Designing a Helical Minibinder for a Eubacterium Phage Protein

A methionine, flanked by other nonpolar side chains, lies at the heart of the helical site examined here. The target is a phage protein from Eubacterium, possibly a single domain of it, and the binder has 88 residues.

Target sequence: MAEQKIHDINKVKVDGVEVSISKARLEDIETIEAMSDMQAGDALAIIPLFRKLFGDDYTRIKTELKGDNETLSIEKMSEWFGAVLEELGAKN

Starting binder: NDDDDDDDSLAIIIILLIALLIRFQIKRYHRRRAESEDEEEVEVEKRKLSKFVRRMLALALKIAAENPSPKVAQATAQVTRIAKLVLN

Modelled complex:
């Protein structure tokens, strides 16, 4: 009778960019280490956090978010990631 | 540590990610405010930050409602405390 709300692999698409975030990636010790570093005040730890969460998709995601622009800001990538979390949590 | 950690752990991790993302955006906003000479740009960025924080808080509250537990509630309280730094 109970249904899982969070699948083993979660596919979402935000701003035309698709991402797959697996439960294994979220629970990976290196992901948790990056989160702990950010909580301790190291804001640059968001970079290894993204690398661990997105895995092999990281370079593709950066390229697609950048599009035709000269640069991709960390603010844009962080806001996109927030929308990704929103899509993951909004699906019932 | 040895009970319902699997399901609660995932919810807790996502809520902590939300908290960290809010903290990250707050830190970047304050740095840009301190370095900026354009008061209109700073005000636009503050409104964007407030909107982002409201959306992330709503997400954390939704996850907490779907995963009621003391540890999830504790993580959610952290998000709420951080959000109040921006929304008040």
């Amino acid at each position: 009778m109970a249904e899982q709300k969070i699948h083993d692999i979660n596919k979402v698409k935000v701003d035309g960019v698709e991402v797959s975030i697996s439960k294994a990636r979220l629970e990976d010790i290196e992901t948790i280490e990056a989160m702990s570093d950010m909580q301790a005040g190291d804001a640059l730890a968001i970079i290894p956090l993204f690398r661990k969460l997105f895995g092999d998709d990281y370079t593709r995601i950066k390229t697609e978010l950048k599009g035709d622009n000269e640069t991709l800001s960390i603010e844009k990538m962080s806001e996109w990631f927030g929308a990704v979390l929103e899509e993951l949590g909004a699906k019932n | 540590n040895d009970d319902d950690d699997d399901d609660d752990s995932l919810a807790i991790i996502i809520i902590l990610l939300i908290a960290l993302l809010i903290r990250f955006q707050i830190k970047r906003y304050h740095r840009r405010r301190a370095e900026s000479e354009d008061e209109e740009e700073v005000e636009v960025e503050k409104r964007k930050l407030s909107k982002f924080v409201r959306r992330m808080l709503a997400l954390a509250l939704k996850i907490a409602a779907e995963n009621p537990s003391p540890k999830v509630a504790q993580a959610t309280a952290q998000v709420t405390r951080i959000a109040k730094l921006v929304l008040n």

All structures and binding effects described here are model predictions, not laboratory observations.

The binder's first helix lays Ile13, Leu17 and Leu20 against that methionine, target Met35, while its second helix meets target Gly82, Leu85 and Glu86. Substitutions always refer to the binder, and each variant is compared with the parent, the best design up to that point.

1. Phe24→Glu with Gln78→Val is less likely to bind, by the model. Phe24 rests against target Ala43, Ile46, Ile74 and Ser78, whereas Gln78 only grazes target Gln39. The variant cannot be placed reliably on the target. Burying a carboxylate among mostly nonpolar residues is costly, so Glu24 is the likelier cause. The parent is kept.

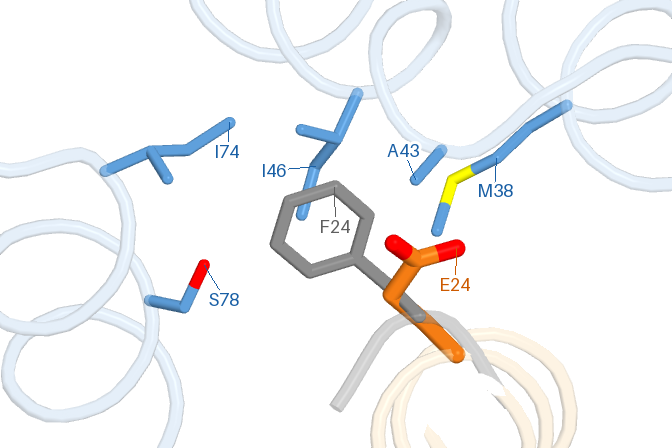
Phe24→Glu near target Ala43, Ile46 and Ile74, with the old side chain in gray, the new one in orange and target residues in blue. Dashes in these pictures mark polar contacts in a single prediction; the text goes by what most predictions agree on, which may be fewer bonds.

2. Phe24→Leu and Arg32→Lys leave predicted affinity about the same. Leucine holds on to target Ala43 and Ile46 but loses Ile74 and Ser78. Lys32 forms a salt bridge with target Glu75, where arginine had no lasting contact. Position 24 apparently accepts a smaller hydrophobic residue, though the new bridge may mask a loss. Neither substitution is adopted.

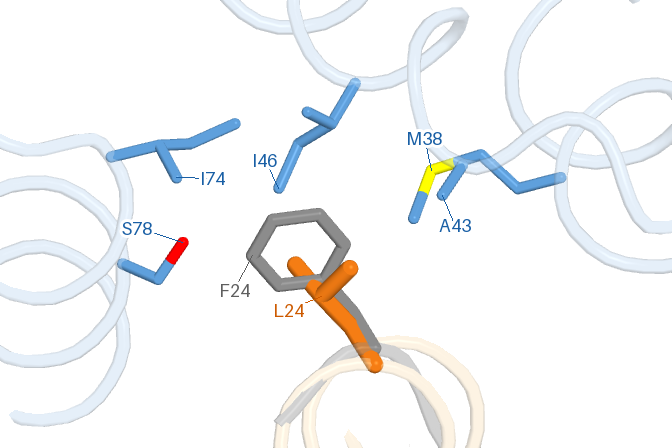
Phe24→Leu beside target Ala43, Ile46, Ile74 and Ser78.

3. With Ile13→Arg and Arg55→Met, predicted affinity decreases sharply. The parent's Ile13 nestles among target Leu26, Glu27, Ile32 and Met35, and Arg55 pairs with target Glu86. No dependable binding arrangement emerges for the variant. It puts a charge into a largely hydrophobic patch and removes a salt bridge, and either could be responsible. The parent stands.

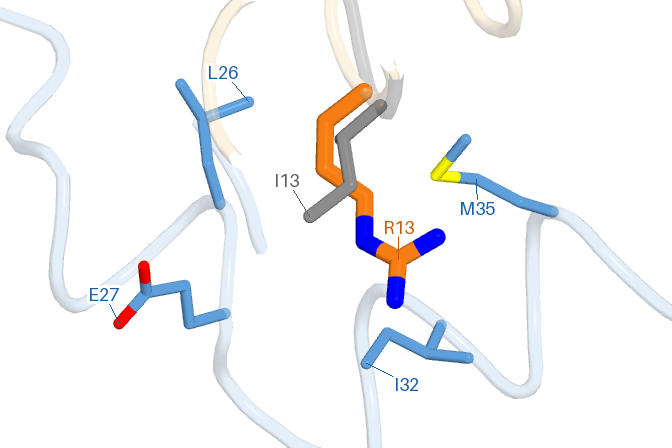
Ile13→Arg among target Leu26, Glu27, Ile32 and Met35.

4. Ile13→Tyr plus Arg55→Lys is about as likely to bind as the parent, by the model. Tyrosine keeps target Leu26, Glu27 and Ile32 but misses Met35, and Lys55 touches target Glu86 without a salt bridge. Binder Ser9 gains a hydrogen bond to target Lys23, while binder Leu10 loses target Leu26 and binder Glu45 comes near the like-charged target Glu75. Gains and losses seem to cancel, and the parent remains.

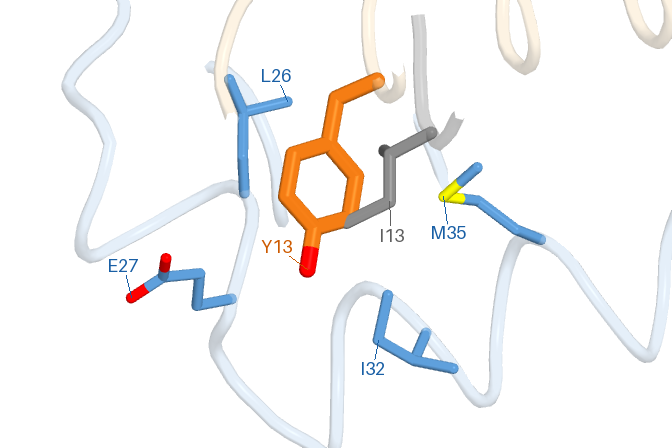
Ile13→Tyr with target Leu26, Glu27, Ile32 and Met35.

5. Leu10→Gly and Lys27→Gln together increase predicted affinity. Glycine gives up the leucine's packing against target Lys23 and Leu26, but binder Ile14 now meets Leu26, and binder Ser9 hydrogen-bonds to target Glu27. Binder position 27 only skims the target before and after. Removing bulk may let the helix settle more closely, although neither substitution is tested alone. This variant becomes the parent.

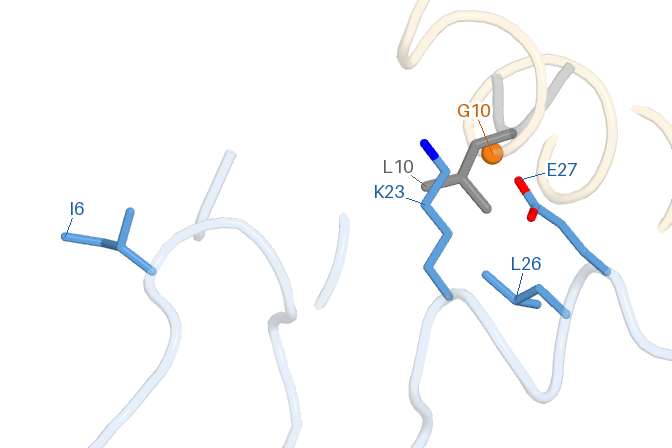
Leu10→Gly near target Lys23, Leu26 and Glu27.

6. Ser9→His combined with Leu21→Tyr is far less likely to bind, by the model. In the parent, Ser9 bonds to target Glu27 and Leu21 fits against target Ser78 and Phe81. The variant's placement is too uncertain to assign contacts. A larger ring with a polar tip may not suit the leucine's space, and histidine may disrupt the hydrogen bond. Both substitutions are discarded.

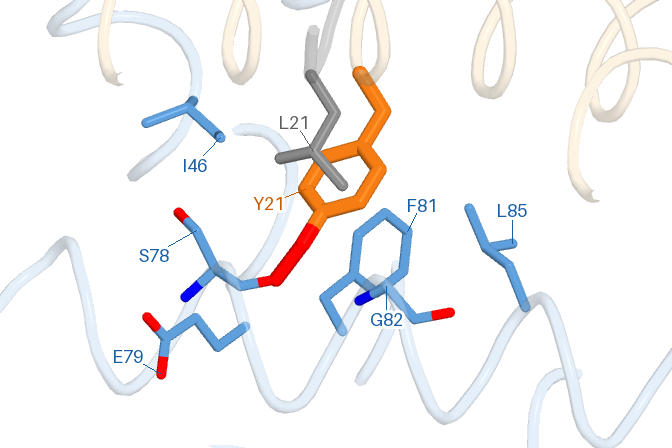
Leu21→Tyr beside target Ser78, Phe81 and Leu85.

7. Predicted affinity increases with Ala11→Leu and Gln25→Leu. Leu11 reaches target Ile6, which alanine did not, and Leu25 turns a glancing contact with target Ser78 into firm packing. Binder Ile14 and Leu17 also gain target Leu88 and Leu85, respectively. The broader hydrophobic face plausibly outweighs the loss of binder Lys62's hydrogen bond to the backbone of target Gly89. Both leucines are carried forward.

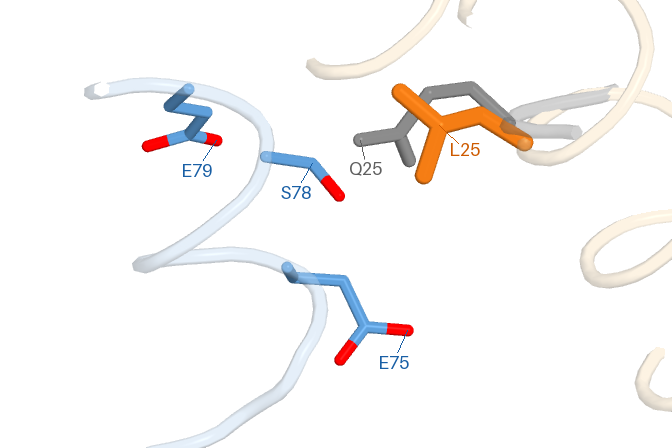
Gln25→Leu facing target Glu75, Ser78 and Glu79.

8. Leu20→Phe, Leu25→Gly and Phe52→Tyr bring a large decrease in predicted affinity. Of the leucine's partners, target Met35, Met38 and Gln39, Phe20 retains only Met38. Gly25 loses target Ser78 and may also loosen the helix. Tyr52 merely brushes the target where phenylalanine lay against its Glu79 and Gly82. With packing eroded at all three positions, no single substitution can be blamed. The parent is retained.

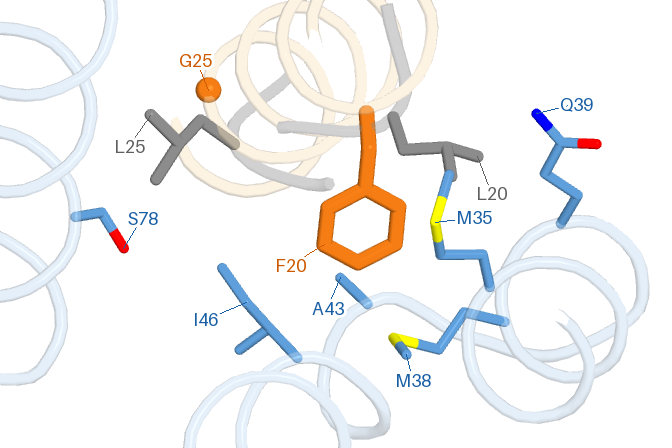
Leu20→Phe and Leu25→Gly with target Met35, Met38, Gln39 and Ser78.

9. Asp4→Glu and Asp7→Leu make no appreciable difference to predicted affinity. Neither aspartate engages the target steadily, Glu4 stays free as well, and Leu7 makes only slight contact with target Lys23. These positions probably lie too far out to matter much, and the parent is unchanged.

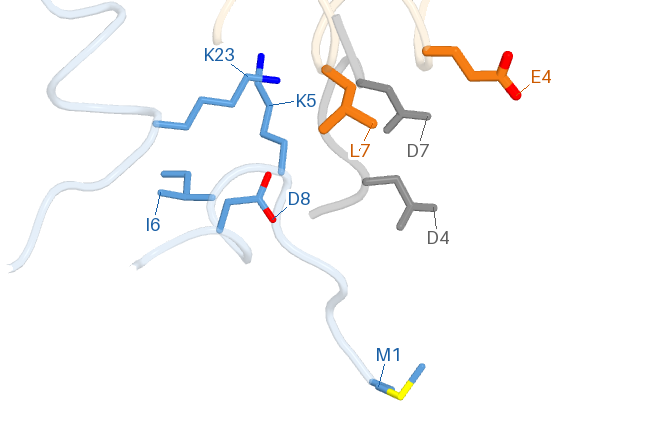
Asp4→Glu and Asp7→Leu near target Lys5, Ile6 and Lys23.

10. The variant carrying Leu20→Val, Arg23→Phe and Lys62→Trp is less likely to bind, by the model. Valine keeps the leucine's three partners, but binder Ile13 loses target Met35. Phe23 still lies against target Gln39, yet cannot supply the arginine's hydrogen bond to its backbone. Trp62 adds packing on target Ala90, apparently too little to compensate. The variant is set aside.

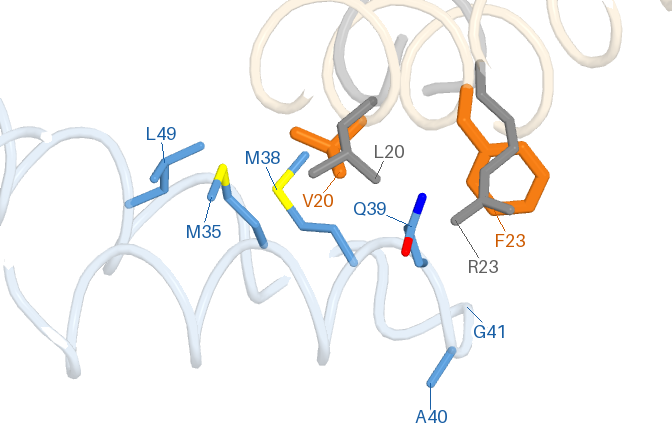
Leu20→Val and Arg23→Phe beside target Met35, Met38 and Gln39.

11. When Asp5→Glu accompanies Ser9→Arg, predicted affinity decreases steeply. The binder adopts a different pose, in which the previously unengaged position 5 forms a salt bridge with target Lys23. Arg9 hydrogen-bonds to target Asn10 and the backbone of target Leu88, replacing the serine's bond to target Glu27. New polar contacts seem a poor exchange for the original seating, so the parent stays.

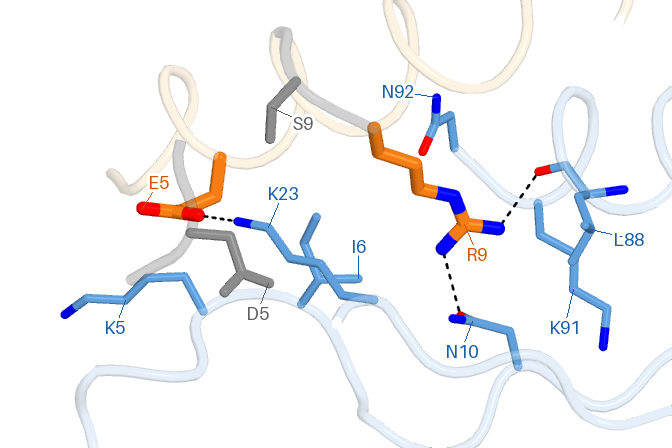
Ser9→Arg and Asp5→Glu with target Asn10, Lys23 and Leu88, the parent overlaid on the variant's pose.

12. Asp6→Glu with Phe24→Leu is more likely to bind, by the model. Glu6 has no stable partner, whereas aspartate grazed target Lys23. Leu24 keeps target Met38, Ala43 and Ile46 and relinquishes Ile74, while binder Ile14 gains target Leu85 and binder Leu25 gains target Glu75. The smaller side chain may ease packing along the helix, but it gave no net gain in variant 2, so any benefit may depend on context. This is the new parent.

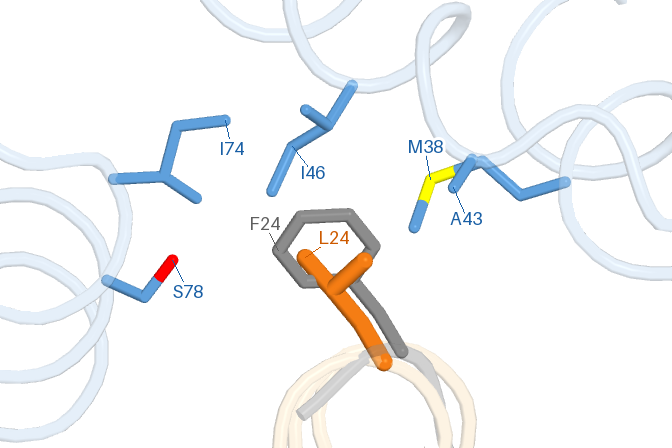
Phe24→Leu among target Met38, Ala43, Ile46 and Ile74.

13. Ser9→Thr, Leu20→Trp and Asn67→His decrease predicted affinity greatly. Thr9 touches target Glu27 without the serine's hydrogen bond. Trp20 trades target Gln39 for Ala45, and binder Ile13 loses target Met35, although binder Gln27 gains target Gly41. Position 67, in a loop, remains away from the interface. The bulky indole may pry the helix out of place, though the lost bond could also contribute. None is adopted.

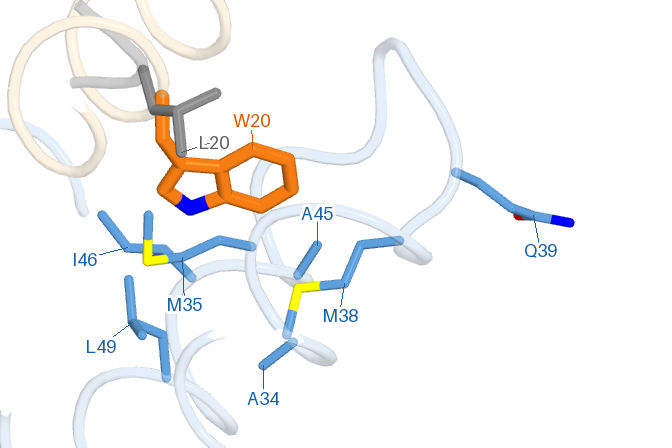
Leu20→Trp with target Met35, Met38, Gln39 and Ala45.

14. Predicted affinity decreases with Leu25→Arg and Glu66→Pro. Arg25 keeps target Glu75 and forms a salt bridge with target Glu79, but abandons Ser78. Binder Phe52 loses target Gly82, while binder Leu24 picks up target Ile74. Position 66 has no steady contact in either form, though proline could disturb the end of the second helix. The contacts alone do not settle the cause, and the parent is kept.

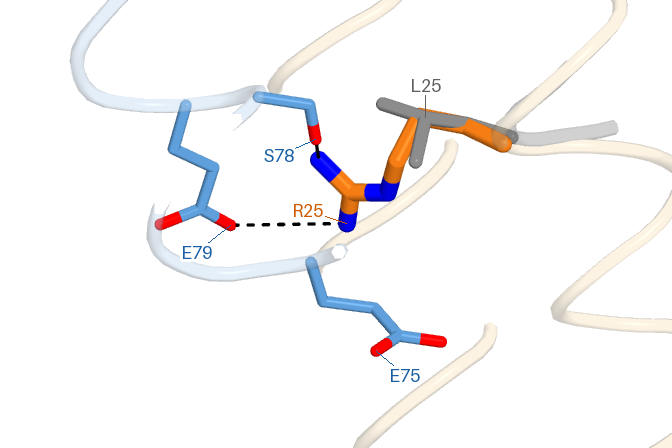
Leu25→Arg facing target Glu75, Ser78 and Glu79.

15. Ser9→Arg, Leu21→Ser and Arg23→Asn yield a variant far less likely to bind, by the model. It has no trustworthy pose. The parent uses Ser9 to bond to target Glu27, Leu21 to cover target Ser78 and Phe81, and Arg23 to bond to the backbone of target Met38 and Gln39. Serine would leave a hydrophobic gap, and the shorter asparagine may not reach, but these effects cannot be separated from that of Arg9. The parent stands.

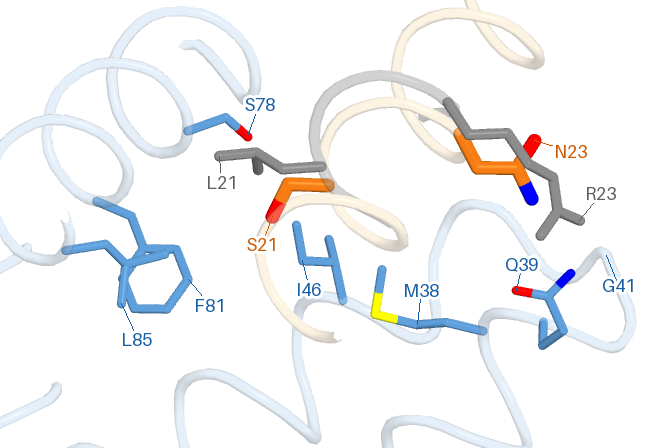
Leu21→Ser and Arg23→Asn near target Met38, Gln39, Ser78 and Phe81.

16. Pairing Ile13→Arg with Leu24→Phe causes a large decrease in predicted affinity. Arg13 hydrogen-bonds to the backbone of target Leu26 but loses target Glu27, Ile32 and Met35. Phe24 exchanges target Met38 for Ile74, and the contacts gained by binder Ile14 and Leu25 in variant 12 disappear. Since earlier parents tolerated Phe24, and variant 3 also carried Arg13, the arginine is the stronger suspect. Both are rejected.

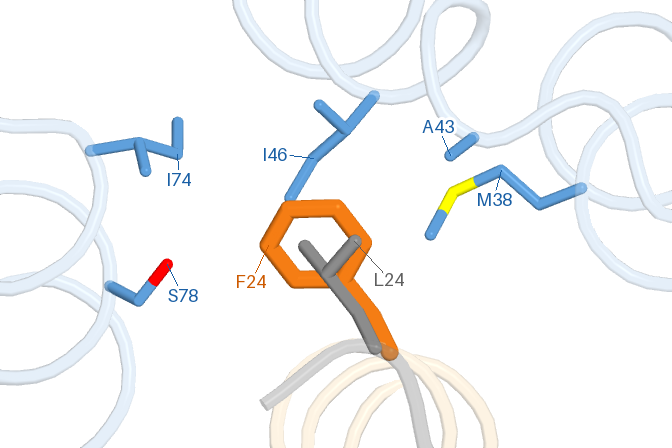
Leu24→Phe beside target Met38, Ala43, Ile46 and Ile74.

17. With Gly10→Thr, Ile18→Ala and Lys48→Arg, predicted affinity increases. Thr10 takes over from binder Ser9 in hydrogen-bonding to target Glu27. Arg48 forms a salt bridge with target Glu79, where lysine had no lasting partner, and position 18 still only brushes target Leu85. Binder Glu6 now pairs with target Lys23 and binder Leu17 gains target Phe81, although binder Arg23 no longer packs against target Gln39. Better charge pairing around the hydrophobic center is a plausible explanation. All three are kept.

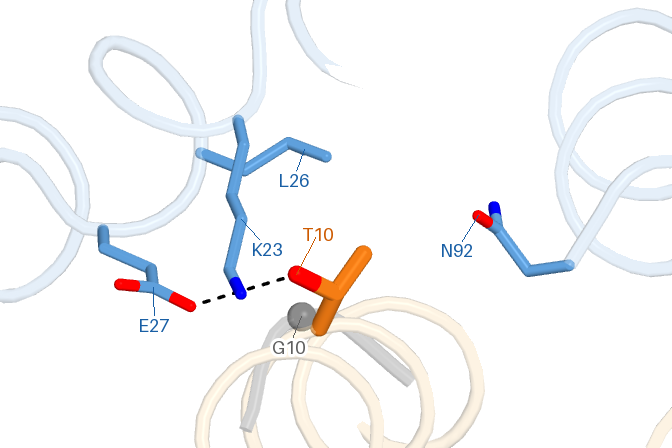
Gly10→Thr near target Lys23, Leu26 and Glu27.

Variant 17 is the best design overall. It is far more likely to bind than the starting binder, by the model, and its interface is predicted with confidence.

Final binder: NDDDDEDDSTLIIIILLAALLIRLLIQRYHRRRAESEDEEEVEVEKRRLSKFVRRMLALALKIAAENPSPKVAQATAQVTRIAKLVLN

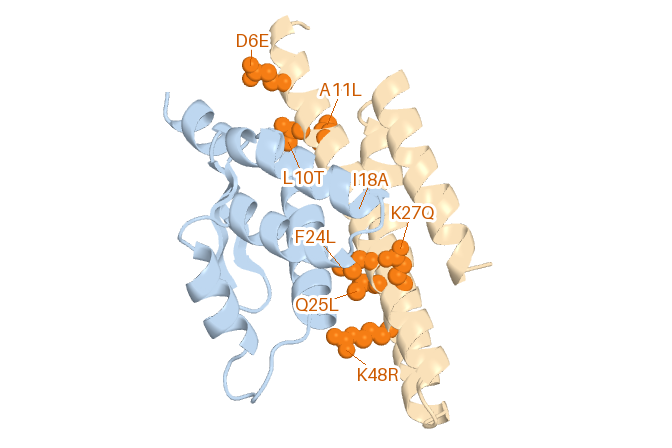
The final complex, with the target in pale blue, the binder in pale orange and side chains that differ from the start as orange spheres.

For this target, the predictions favor a continuous aliphatic stripe along the binder's first helix. Ile13, Leu17 and Leu20 surround target Met35, while binder Ile14, Leu17 and Leu21 cover the patch formed by target Phe81, Leu85 and Leu88. Binder Leu24 meets target Ala43 and Ile46, and Leu25 meets target Ser78. Aromatic residues appear tolerable at positions 13 and 24. On the second helix, Phe52, Met56 and Leu59 supply hydrophobic packing around target Gly82, Leu85 and Glu86.

At the rim, the predictions favor complementary polar groups. Binder Arg28 and Arg32 pair with target Glu75, Arg48 with target Glu79, and Arg55 with target Glu86. Binder Glu6 pairs with target Lys23, and a small hydroxyl residue at position 9 or 10 bonds to target Glu27.

The predictions argue against arginine at 9 or 13, glutamate at 24, large rings at 20, and replacing Leu21 or Leu25 with residues that disrupt their packing. Each of these cautions is an inference from combined substitutions, but together they suggest that an added hydrogen bond or salt bridge seldom repays a loss of hydrophobic fit.